# A helical minibinder against subtilisin-like protease SBT3.11

Let's begin with a tyrosine. It sits on a strand of our target, the flowering-plant subtilisin-like protease SBT3.11, and offers a binder both a ring to lean on and a hydroxyl for hydrogen bonding.

Here is the target: MSGQSTAVHIVYTERPHNEEPEAYHIRTLASVLGSQDAAREALVYSYKNAASGFSARLTSDQVAEIAKQPGVLQVVQSGNNKLHSGGGAARLH

And here is our 88-residue starting binder: SARERREREALRQAEELVRNYAENGPELTPRVKRVVFVSVRELLGLMSPGRADRVAEALIRYLEGYGENGAALIEVIREWRRRLRAAQ

Modelled complex:
């Protein structure tokens, strides 16, 4: 995290099998970020029951690693701050 | 109440999914688009019929600002509204 900027990304996933969605999301983030504490800090939102996925603050390197994780279908950048106007943010895929 | 909390959560999720679809839709795979469409319908279904209809209208108006990029999801929401109204 230090030395690289983060941006909010949406991580679309398959629906977890016999596991609570948020637990799956935290485990997935932790496997890339190195700890559950880092995962909870990065997590912005877990989609419950209706959708399968989450949003998190990730660097581009972390996005590349998240995209390799089991059940991850696609990662896209959401926006770069609370203004969320259509300006200039890099898009992944 | 618990019901009000569930509806507020459903609204927040729906707004996030629709916003992200509007911003990133051309980049999404067909499978992920189908996941979004199913999820928006499910979230609207968690709300009372009156609130869901008002939310659906607001989401459609928002998506109209994205032109063709919003069109597919607009049609999903419109079809859902038609089914809701027919069931009334």
């Amino acid at each position: 995290m230090s030395g690289q900027s983060t941006a909010v990304h949406i991580v679309y996933t398959e629906r977890p099998h016999n596991e609570e969605p948020e637990a799956y999301h935290i485990r997935t983030l932790a496997s890339v970020l190195g700890s559950q504490d880092a995962a909870r800090e990065a997590l912005v939102y877990s989609y419950k029951n209706a959708a399968s996925g989450f949003s998190a603050r990730l660097t581009s390197d972390q996005v590349a690693e998240i995209a390799k994780q089991p059940g991850v279908l696609q990662v896209v950048q959401s926006g770069n701050n609370k203004l969320h106007s259509g300006g200039g943010a890099a898009r992944l895929h | 109440s618990a019901r009000e909390r569930r509806e507020r959560e459903a609204l927040r999720q729906a707004e996030e999914l629709v916003r992200n679809y509007a911003e990133n839709g051309p980049e999404l795979t067909p499978r992920v688009k189908r996941v979004v469409f199913v999820s928006v319908r499910e979230l609207l279904g968690l709300m009372s019929p009156g609130r869901a209809d008002r939310v659906a209208e607001a989401l459609i108006r928002y998506l109209e600002g994205y032109g063709e990029n919003g069109a597919a999801l607009i049609e999903v929401i419109r079809e859902w509204r038609r089914r809701l109204r027919a069931a009334q």

That tyrosine is the target's Y47. The binder's first helix runs past it, a loop crosses the target's Q74 and V76, and the second helix covers the target's Y12 and A50. We always mutate the binder, working from the best design so far. Every structure and effect you will meet is a model's prediction, untested by experiment.

## Around the binder's loop

We start with N to W at position 20 and E to W at position 27. Compared with the starting design, this binder shows a large loss of predicted affinity. In the first helix, N20 normally touches the target's I10 and hydrogen-bonds to Y47, while E27's backbone bonds to the target's Q74. The mutant has no reliable placement, perhaps because of its bulk, and we cannot blame either tryptophan alone.

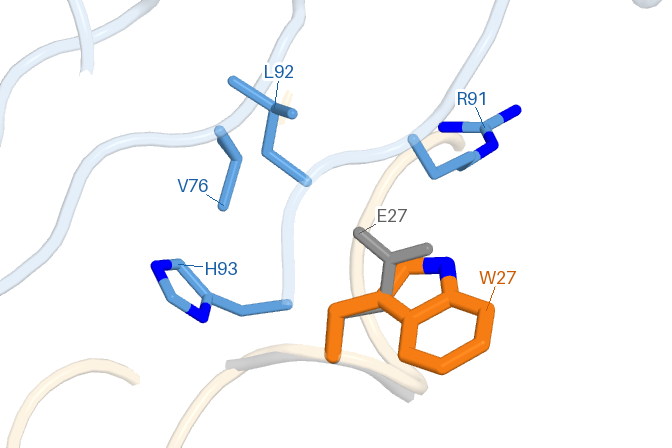
E to W at position 27, overlaid on the earlier pose, with the old side chain gray, the new orange, and target V76, R91, L92 and H93 blue. Here and below, any dashes link polar atoms that lie close in one sampled model; the discussion ignores those that don't recur across predictions.

Next come L to W at position 17 and T to R at position 29, which together seem inconsequential for predicted binding. The tryptophan keeps the target's Y47 and A51 and adds Y12, while the arginine bonds to the target's L73 backbone. The added contacts bring no clear benefit, so we keep the starting design.

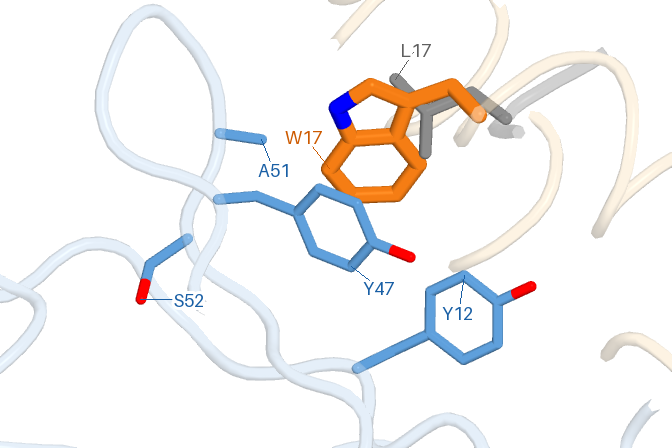
L to W at position 17, with target Y12, Y47, A51 and S52.

For this binder, E to I at position 27 with T to H at position 29 is predicted to be binding-neutral. Both positions still bond to the target's Q74 through their backbones, which probably explains the tolerance. We retain neither mutation.

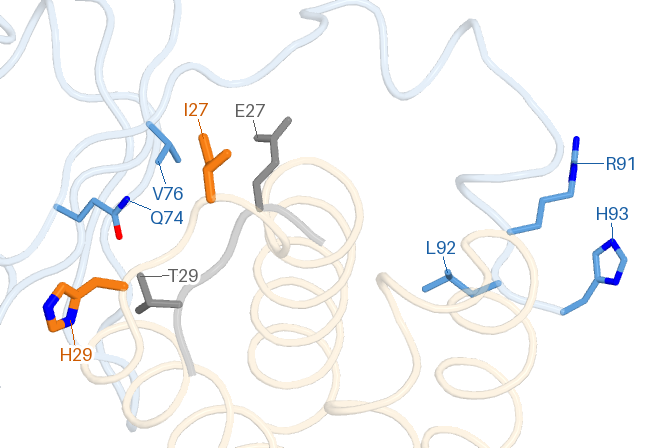
E to I at position 27 and T to H at position 29, with target Q74 and V76.

With V to L at position 36, the modelled association deteriorates sharply. This second-helix valine rests against the target's Y12, and with leucine no convincing complex emerges. The space may be too tight for a longer side chain, so valine stays.

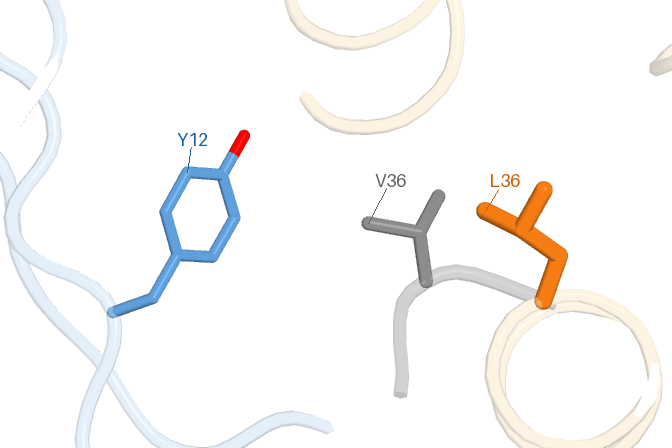
V to L at position 36, overlaid on the earlier pose beside target Y12.

## Where the helices meet the target

Now take E to S at position 16 and L to N at position 43. Against the best design so far, this binder shows a large gain in predicted affinity. Where glutamate only grazes the target's Y47, serine sits against it and makes a hydrogen bond. On the second helix, position 43 trades contact with the target's A50 for a hydrogen bond to N49. Short polar groups seem to suit these partners, though we cannot divide the credit. We carry both forward.

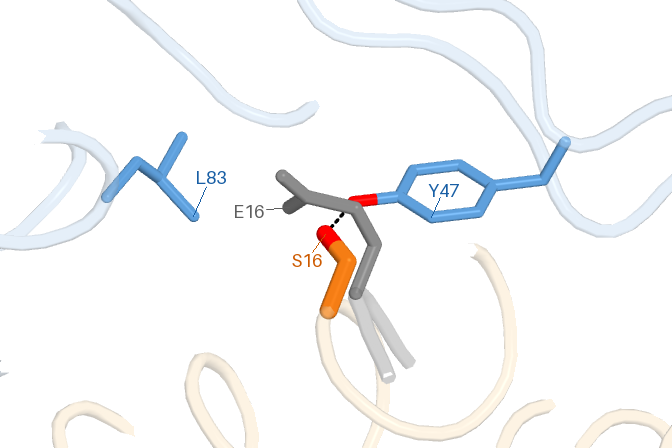
E to S at position 16, with target Y47 and L83.

It seems that N to L at position 24 is favorable to predicted binding. Both side chains touch the target's V76, but leucine is presumably the better match for that nonpolar surface. The binder's L28 also regains contact with the same valine. We keep this mutation.

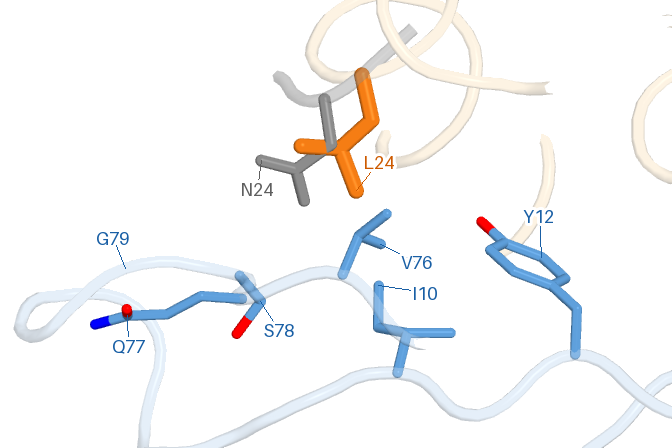
N to L at position 24, with target I10, Y12, V76 and Q77.

Combining S to I at position 16 with V to F at position 36 greatly hinders predicted binding. The original residues engage the target's Y47 and Y12, whereas the mutant cannot be placed with confidence. A lost hydroxyl or crowding at position 36 could be responsible, and we drop both.

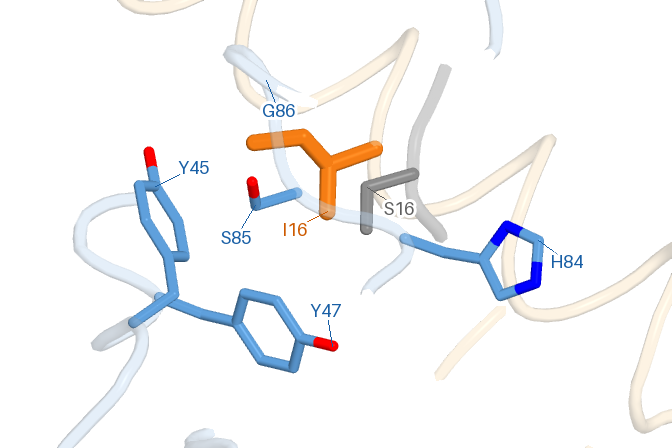
S to I at position 16, with target Y45, Y47 and H84.

With S to L at position 16 and V to T at position 35, the modelled association seems to deteriorate. Leucine reaches the target's Y45, Y47, H84 and G86 but gives up the hydrogen bond to Y47. Threonine, like valine, touches the target's S52. The missing bond is a plausible cause, although threonine may contribute. Neither stays.

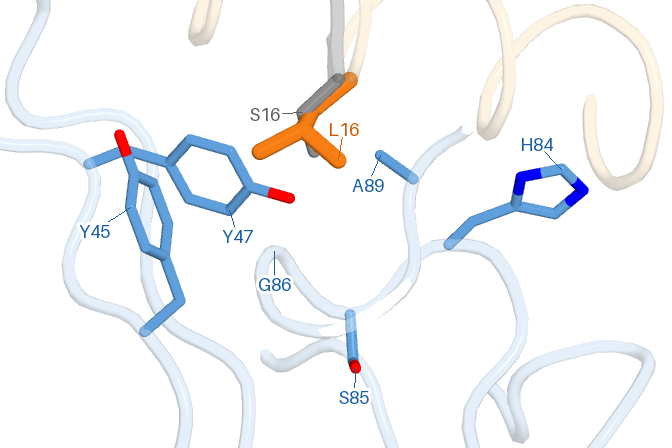
S to L at position 16, with target Y45, Y47, H84 and G86.

On the second helix, consider V to R at position 38 and S to A at position 39. Relative to the best design so far, this binder gains predicted affinity. Valine has no lasting target contact, whereas arginine bonds to the backbone of the target's A50. That may outweigh two apparent costs: arginine approaches the target's positive R15, and alanine loses serine's bond to the target's S52. The mutations are not tested separately, and both go forward.

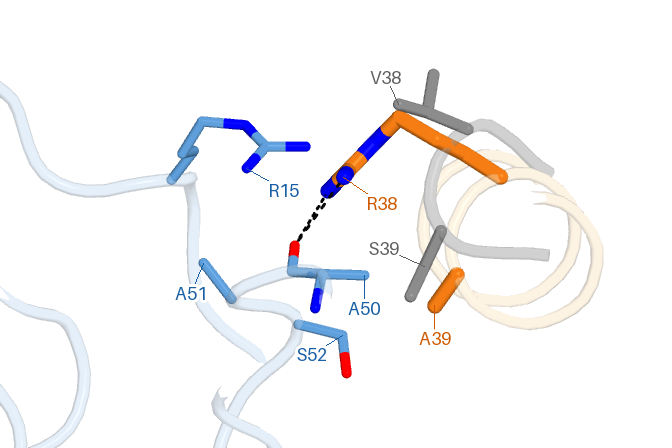
V to R at position 38 and S to A at position 39, with target R15, A50, A51 and S52.

## Along the first helix and into the loop

E to D at position 15 appears inconsequential for predicted binding. Contact shifts from the target's A90 to A89, with a hydrogen bond to its backbone. This stretch near the target's end may be too flexible to reward it, and we keep glutamate.

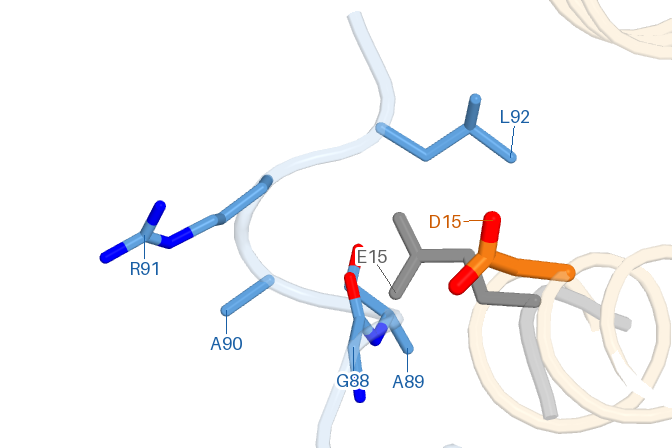
E to D at position 15, with target A89, A90 and R91.

Pairing E to R at position 15 with P to A at position 26 is predicted to be binding-neutral. Arginine lets go of the target's A90, and position 26 has no persistent target contact either way. We leave both behind.

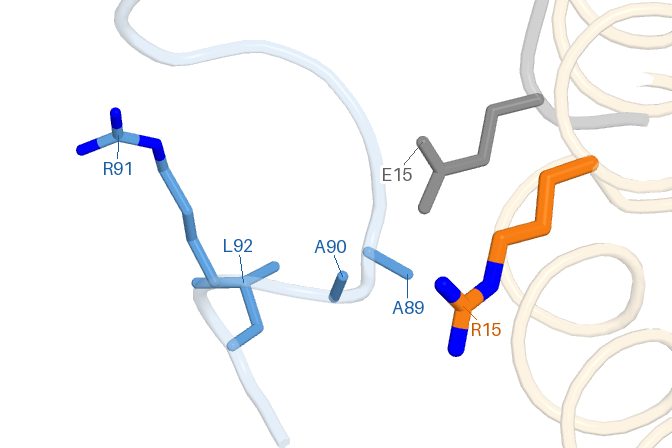
E to R at position 15, with target A89 through L92.

With Q to V at position 13, the modelled association deteriorates severely. Glutamine lies against the target's Y45, Y47 and N49 and bonds to the N49 backbone. Valine retains only the Y47 contact, suggesting that this position needs reach and a polar tip. Glutamine stays.

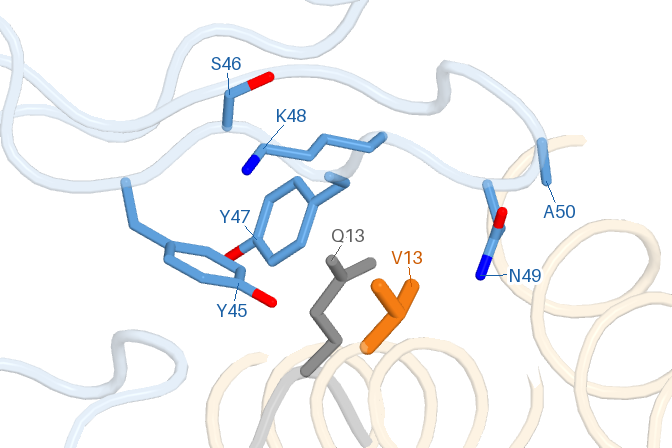
Q to V at position 13, with target Y45, Y47 and N49.

What about E to R at position 15 alone? Compared with the best design so far, predicted affinity is essentially unchanged. Contact with the target's A90 again disappears, so it looks dispensable. We do not adopt the mutation.

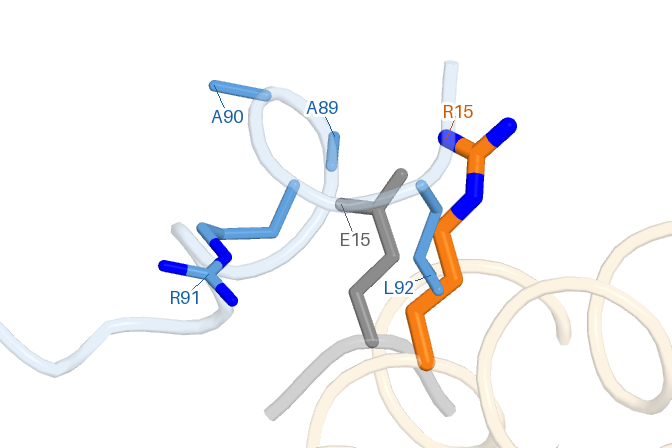
E to R at position 15 alone, with target A89, A90, R91 and L92.

It seems that E to Q at position 27 plus Y to Q at position 62 makes little difference to predicted binding. The backbone bond from position 27 to the target's Q74 survives, and position 62, on the third helix, has no regular target partner. Neither is kept.

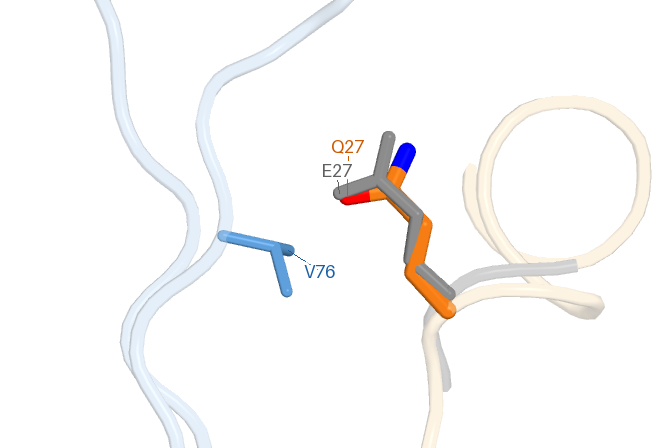
E to Q at position 27, with target V76.

For this binder, L to R at position 28 strongly hinders predicted binding. The loop leucine nestles against the target's Y12 and V76, while arginine only brushes Y12 and Q74. A charged group probably suits this hydrophobic patch poorly, so leucine remains.

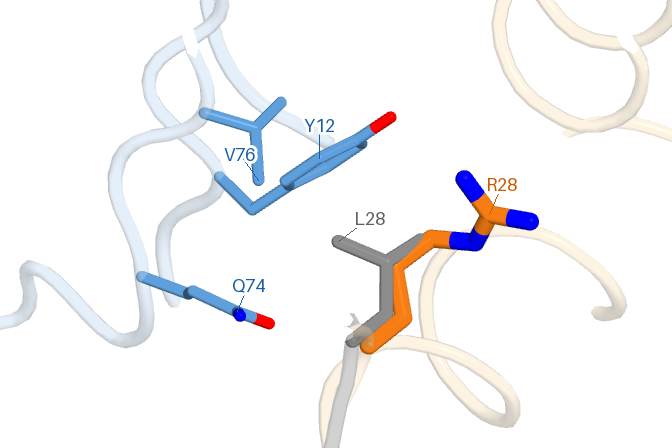
L to R at position 28, with target Y12, Q74 and V76.

With E to L at position 9 and Q to F at position 13, the modelled association falls off steeply, and no dependable pose emerges. Neither new side chain can make the original hydrogen bonds, to the target's Y45 and N49 respectively. Losing glutamine could be enough to explain this, so the role of E9 stays uncertain. We discard the pair.

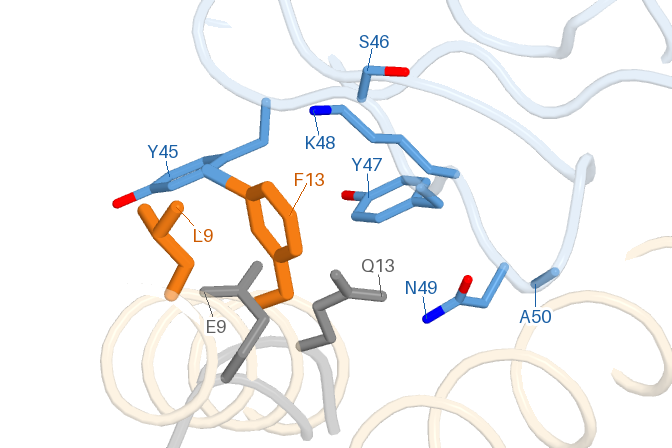
E to L at position 9 and Q to F at position 13, with target Y45, Y47 and N49.

## The whole interface

Our best design overall carries S16, L24, R38, A39 and N43, and is predicted to bind far better than the start.

Here is its sequence: SARERREREALRQAESLVRNYAELGPELTPRVKRVVFRAVRENLGLMSPGRADRVAEALIRYLEGYGENGAALIEVIREWRRRLRAAQ

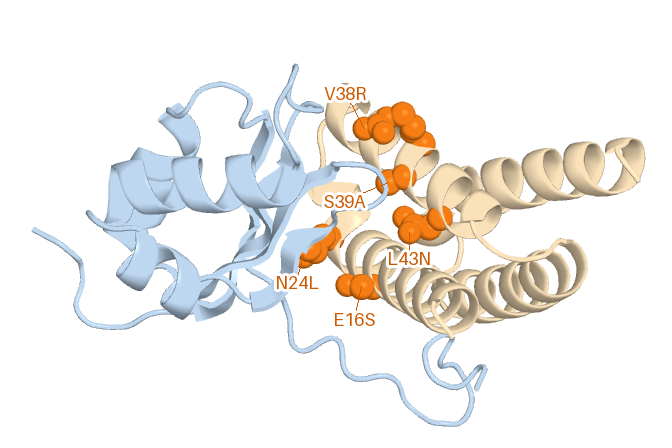
The final complex, with the target pale blue, the binder pale orange, and side chains that differ from the start as orange spheres.

So what does this target want? Around its Y47 and N49, the predictions favor hydrogen-bonding side chains on the binder: glutamine at 13 and, on evidence from paired mutations, serine at 16 and asparagine at 20 and 43. Over the target's Y12 and V76, they favor moderately sized hydrophobic residues, with leucine at 24 and 28 and valine at 36. Near the target's A50, they favor arginine at 38 together with alanine at 39.

Binder positions 15 and 29 tolerate the substitutions tried, and 27 accepts isoleucine or glutamine. The predictions argue against enlarging 36, putting arginine at 28, making 13 or 16 nonpolar, or placing tryptophans at both 20 and 27. Across this site, they reward matching size and chemistry more than simply adding contacts.